The surface that this minibinder covers on its target, an acetyltransferase, is built largely from loops, with a helical stretch alongside. It mixes aromatic and aliphatic side chains with charged groups and exposed backbone.

Target sequence: MIGDRSLLFNQVIIQEGTALGMECVVEDRARIGYGCVIGDRTRVVHGAYICDRVTIGADACVAGFVCDATVIGDRATVMGELVHEYTSPHLGWWGVDEEPPVVEADSVVGFGARVVGGVRIGPRSYVAAGAVVTKNVPSEHVVTGVNVHTPIGEWPGKRLSALIEHWTAPRPMR

Starting binder, 68 residues: REERFPVPEVIEFLSRAYGSSPYGRFYLQFLPPDLEIAALDSEDDSVTREQLATLLSWFLAYVGASSR

Backbone model:
């Protein structure tokens, strides 16, 4: 099902059972797997590969690779790769999935970042470009390098702080 | 002799080049924080050519489709 005023660009693949909300944009060559749910006004960036049973909230922007059953919250931006970590040789292929990543609301997974396994990126967090995440990220943290976590309130730079203040500003009523 | 690029000048150039489209403006908002992170070890708020090339390769991959 595709909601009103949603735009599908060229060479898009949307598999069976997937529902898009209203006013979504699915850009050229994006692929959305089976049984996904995508909220209103969400953009699926060109060439994005979204696997099966992924849930994406409203007002999100999702690119890169998103593994099965991943959950992405409202207003999150994902510009990296979210992948499973296959840690058990006894995976129950017949009904048991690997634990998926969870990207909570208002978080950013930056350009070229990699999130591996069933980790939670807490709300309003910023995963820097090229960072590698294999551990849970608390809310309102910056992640740099490999799992280097810094509370946003302790971040020394002004440019990241300015962006974060923009996220948390009350939305004007209009 | 290491060539470095001042972060404010990089931001200004890219804002001028890509800031007229809604997609360009959207992705531009994430570039200053990532340039800041790359420049943290510098004394002068600058990035190397390699740091800049890496960030630009990712940035331009997204903006390219929106510049139609």
């Amino acid at each position: 099902m595709i909601g009103d005023r949603s735009l599908l660009f060229n060479q898009v693949i949307i598999q069976e059972g997937t529902a898009l909300g209203m006013e979504c944009v699915v850009e050229d060559r994006a692929r959305i797997g089976y049984g996904c749910v995508i909220g209103d006004r969400t953009r699926v960036v060109h060439g994005a590969y979204i696997c099966d049973r992924v849930t994406i909230g409203a007002d999100a922007c999702v690119a890169g690779f998103v593994c099965d059953a991943t959950v992405i919250g409202d207003r999150a931006t994902v510009m990296g790769e979210l992948v499973h970590e296959y840690t058990s040789p006894h995976l129950g292929w017949w009904g048991v999935d690997e634990e998926p990543p969870v990207v909570e609301a208002d978080s950013v997974v930056g350009f070229g970042a990699r999130v591996v396994g069933g980790v939670r990126i807490g709300p309003r967090s910023y995963v820097a470009a090229g960072a590698v995440v294999t551990k849970n990220v608390p809310s309102e943290h910056v992640v740099t390098g490999v799992n280097v976590h810094t509370p946003i309130g302790e971040w020394p730079g002004k440019r990241l702080s300015a962006l974060i203040e923009h996220w948390t500003a009350p939305r004007p009523m209009r | 002799r290491e060539e470095r690029f001042p972060v404010p000048e990089v931001i200004e150039f890219l804002s001028r080049a890509y800031g007229s489209s809604p997609y360009g403006r959207f992705y531009l908002q994430f570039l200053p924080p990532d340039l800041e992170i790359a420049a943290l070890d510098s004394e002068d708020d600058s990035v190397t050519r390699e740091q800049l090339a890496t960030l630009l390769s990712w940035f331009l991959a997204y903006v390219g489709a929106s510049s139609r």

The structures here are computed, and every change in binding is a prediction rather than a measurement. Each mutant is made from the running best and compared with it.

The first mutant combines D34Y and E36L in binder helix 2. D34 hydrogen-bonds to target Y126 and the backbone of A129, while E36 hydrogen-bonds to target W155 and the backbone of K158, R159 and L160. The result is a large predicted loss, and the pair is discarded. The model cannot place the mutant confidently. Neither replacement can reproduce a carboxylate's hydrogen bonding, a likely cause, though their separate costs are unknown.

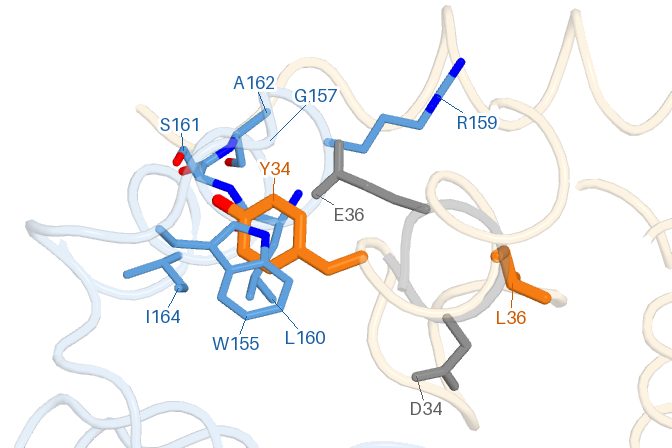
D34Y and E36L laid onto the earlier pose near target W155, R159 and L160, with old side chains gray, new ones orange and target residues blue. Only one of the repeated predictions is pictured each time, with dashes for its possible hydrogen bonds; only those that persist from model to model count as bonds in the text.

F26Y adds a hydroxyl to a helix 2 ring that rests against target C61 and T77. It is predicted to strengthen binding and becomes the running best. The tyrosine keeps both contacts and hydrogen-bonds to T77, so the hydroxyl probably helps by finding a partner without disturbing the packing.

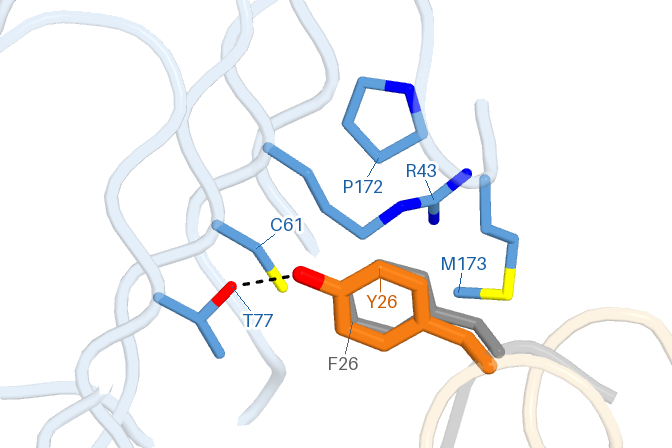
F26Y with target R43, C61 and T77.

In helix 1, P8Q replaces a proline that only grazes target R159. The mutant ranks about the same and is not kept. Glutamine makes equally little contact, which suggests a peripheral position.

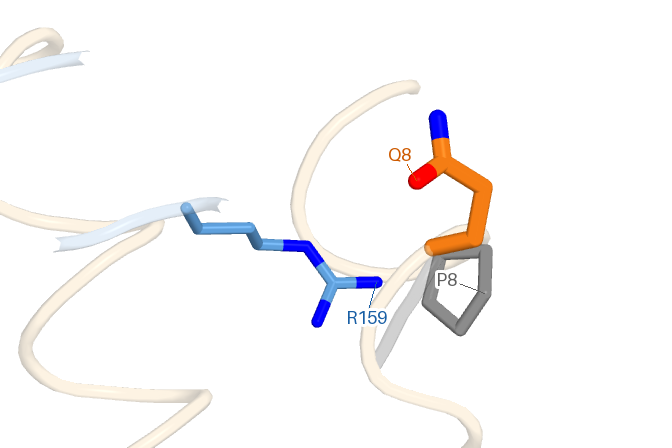
P8Q beside target R159.

R25L changes a helix 2 arginine with no persistent target contact. The mutant is far less likely to bind, by the model, and is dropped. No reliable pose emerges, and the contacts do not explain why.

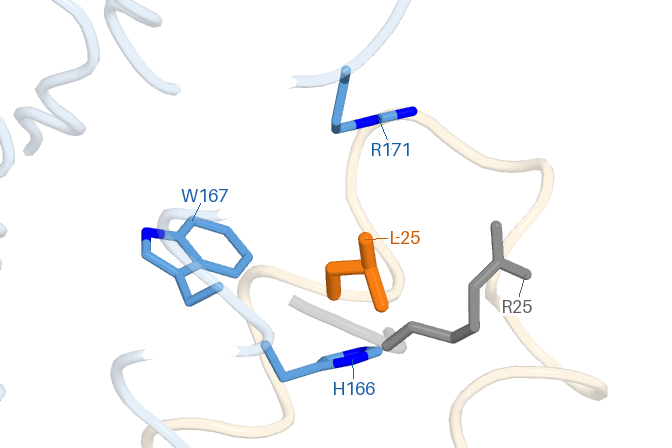
R25L with target H166, W167 and R171.

Next come Y27F and P33V, both in helix 2. Binder Y27 lies against target M79 and F111, and P33 against target Y126, L160 and L163. The modelled interaction gets stronger, and both substitutions are carried forward. F27 additionally reaches target V45 and C61, while V33 keeps the proline's partners. Shedding a hydroxyl may suit this nonpolar patch, and valine restores a backbone NH to the helix, but the credit cannot be divided.

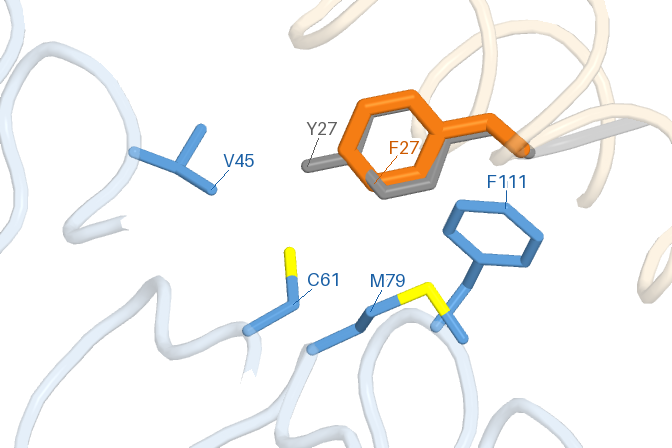
Y27F among target V45, C61, M79 and F111.

P22E puts an acid in helix 2, where proline brushes target M173. Predicted binding is essentially unchanged, and the proline stays. The glutamate merely skims target P172 and forms no salt bridge.

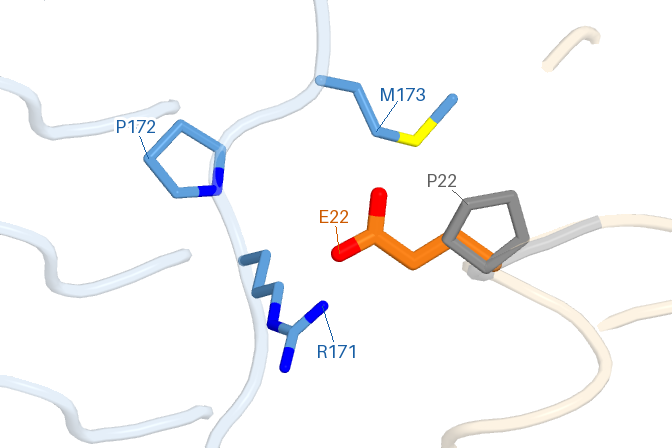
P22E near target R171, P172 and M173.

Y23W and F30L then alter helix 2 together. Y23 hydrogen-bonds to target E27 and touches R43 and M173. F30 sits among target T77, M79, V108 and L163, with its backbone hydrogen-bonded to Y126. This mutant ranks worse and is set aside. The hydrogen bonds survive, but W23 loses target M173, and L30 gives up T77 while touching W167. Leucine may fill the hollow less well, or tryptophan may be too bulky.

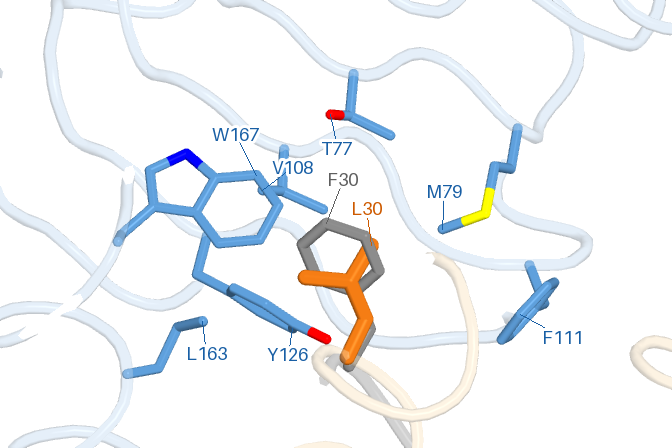
F30L among target T77, M79, V108, L163 and W167.

Another pair is V33T and D45E. V33 contacts target Y126, L160 and L163, and D45, in a binder loop, forms a salt bridge with target R159. A predicted loss follows, so neither is retained. E45 preserves the bridge, while T33 hydrogen-bonds to the R159 backbone but loses L163. A hydroxyl may be unwelcome among the leucines, although the longer acid could also be responsible.

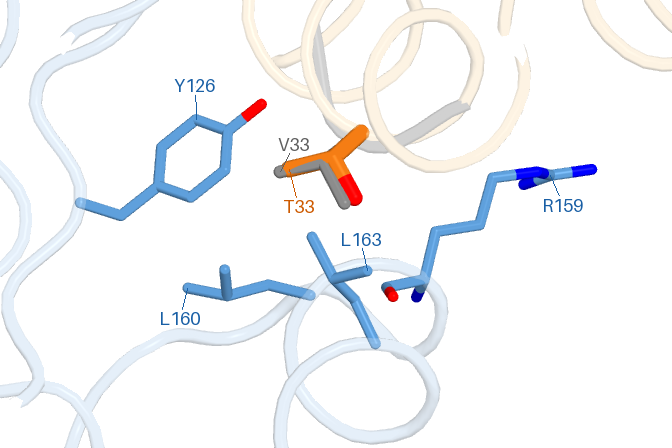
V33T with target Y126, R159, L160 and L163.

V33A and E36A shorten both that valine and the glutamate bonded to target W155 and the K158 to L160 backbone. The modelled interaction gets much weaker, and the running best stands. The mutant has no dependable pose. Both mutants lacking E36 fare this way, which points to it as an anchor, though each carries a second substitution.

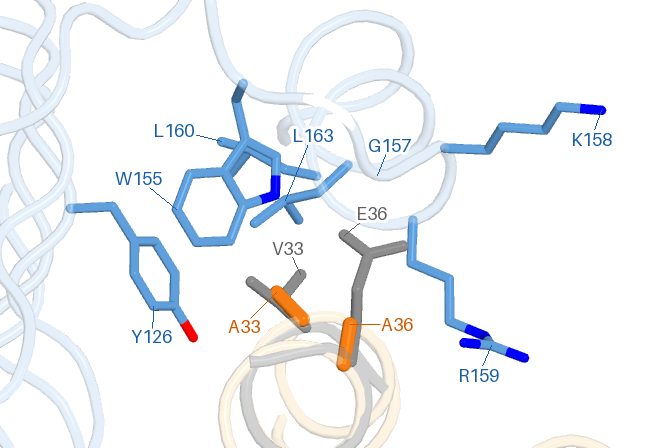
V33A and E36A laid onto the earlier pose near target Y126, W155, R159 and L160.

I11V trims a helix 1 side chain that leans on target R159. The model sees no real change in binding, and isoleucine is retained. Valine loses the contact, which apparently contributes little.

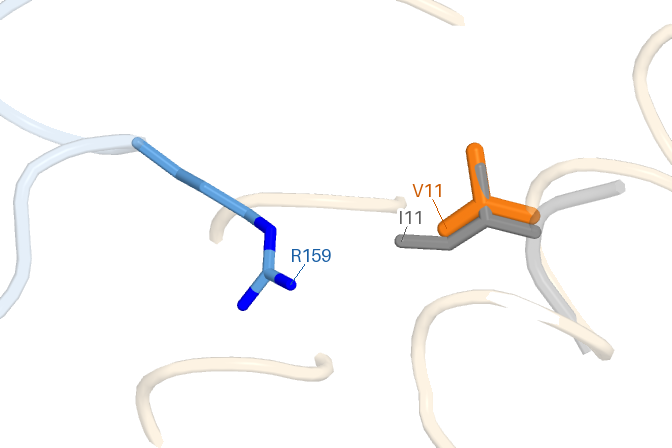
I11V beside target R159.

Y62L removes a ring from helix 3. The tyrosine touches target V45, A63, M79 and F111, and hydrogen-bonds to the M79 backbone. The substitution brings a predicted gain and joins the running best. Leucine keeps M79, F111 and a hydrogen bond from its own backbone to target H46, while binder F30 picks up target F111. The smaller side chain may let its neighbours settle better, outweighing the lost hydroxyl bond.

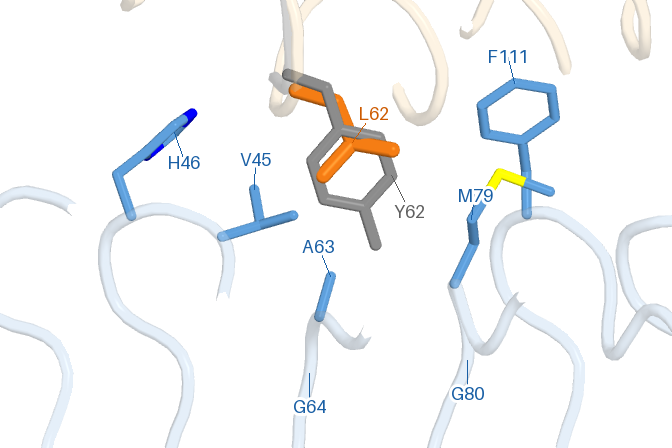
Y62L with target V45, H46, A63, M79 and F111.

V33Y places a large ring where valine meets target Y126, L160 and L163. It is predicted to weaken binding sharply and is rejected. Tyrosine keeps those partners and adds R159, but binder V7 and I11 lose their contact with that arginine. Since proline and valine are both accommodated, the ring probably crowds a site suited to something compact.

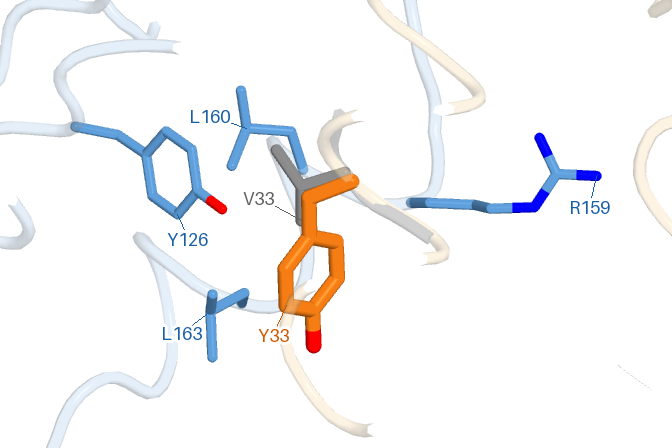
V33Y with target Y126, R159, L160 and L163.

D45S removes the loop charge that pairs with target R159. The mutant is less likely to bind, by the model, so aspartate remains. Serine makes no lasting target contact, and the missing salt bridge is the simplest explanation.

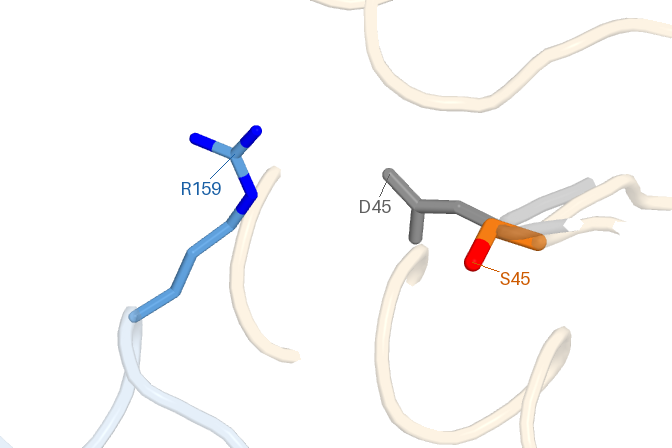
D45S beside target R159.

R1G and Y23H arrive together. R1, at the binder's N terminus, has no regular target partner, whereas Y23 hydrogen-bonds to target E27 and packs against E27 and M173. The mutant ranks better and becomes the running best. H23 keeps the hydrogen bond and the M173 contact, G1 stays clear of the target, and binder L31 now meets target F111. A smaller polar ring may suit this edge, but neither substitution is tested alone.

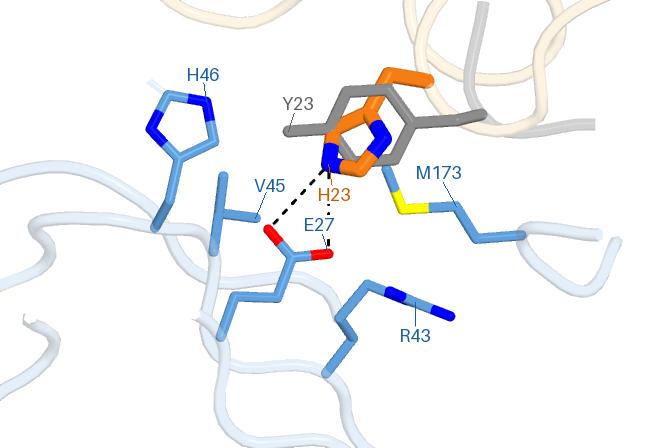
Y23H with target E27, R43, H46 and M173.

I37F enlarges a helix 2 residue lodged among target Y126, A128, T144 and W155. The modelled interaction gets weaker, and isoleucine stays. Phenylalanine trades T144 for V142, suggesting that a flat ring fits this recess less well than a branched chain.

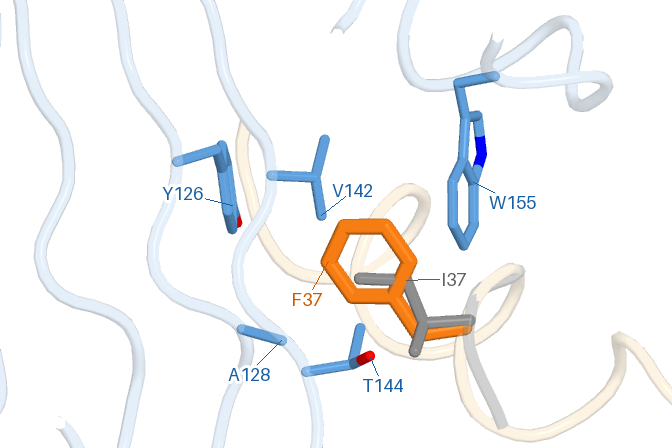
I37F among target Y126, A128, V142, T144 and W155.

F59M replaces a helix 3 ring that rests on target F111. The outcome is a predicted loss, and the substitution is not kept. Methionine still touches F111, but binder F30 and L31 no longer do, so the rigid ring may organize the surrounding nonpolar cluster.

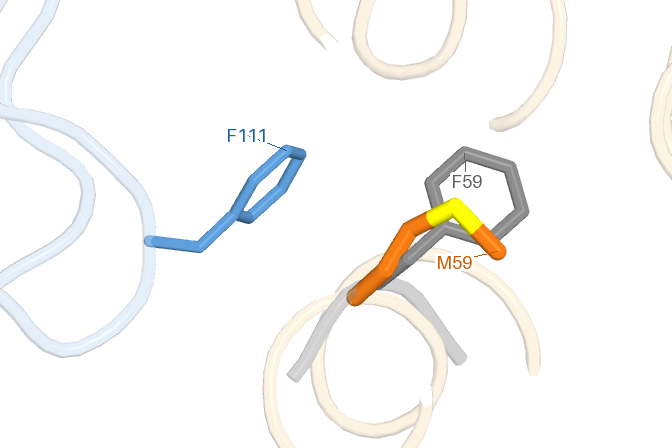
F59M beside target F111.

The best design overall carries R1G, Y23H, F26Y, Y27F, P33V and Y62L. It ranks far better than the start, and its interface is predicted with confidence.

Final binder: GEERFPVPEVIEFLSRAYGSSPHGRYFLQFLPVDLEIAALDSEDDSVTREQLATLLSWFLALVGASSR

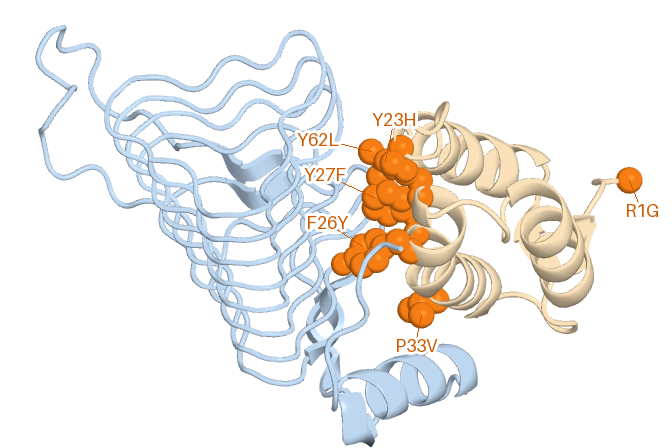
The final complex, with the target pale blue, the binder pale orange and side chains that differ from the start as orange spheres.

On this target, the predictions favor a nonpolar centre around target M79 and F111, covered by phenylalanines at binder positions 27, 30 and 59, W58, and leucine rather than tyrosine at 62. Beside it they favor a compact nonpolar residue at binder position 33, against target L160 and L163, and isoleucine at 37, against target W155.

The preferred polar groups have definite partners: binder Y26 with target T77, H23 with target E27, D34 with target Y126 and A129, E36 with target W155 and the nearby backbone, and D45 with target R159. The evidence for positions 23, 27, 30, 34 and 36 comes only from paired substitutions. Binder positions 8, 11 and 22 tolerate the changes tried. The predictions argue against large rings at 33 or 37, against removing the binder's interface carboxylates, and against assuming that a residue such as R25 is dispensable because it lacks a steady target contact.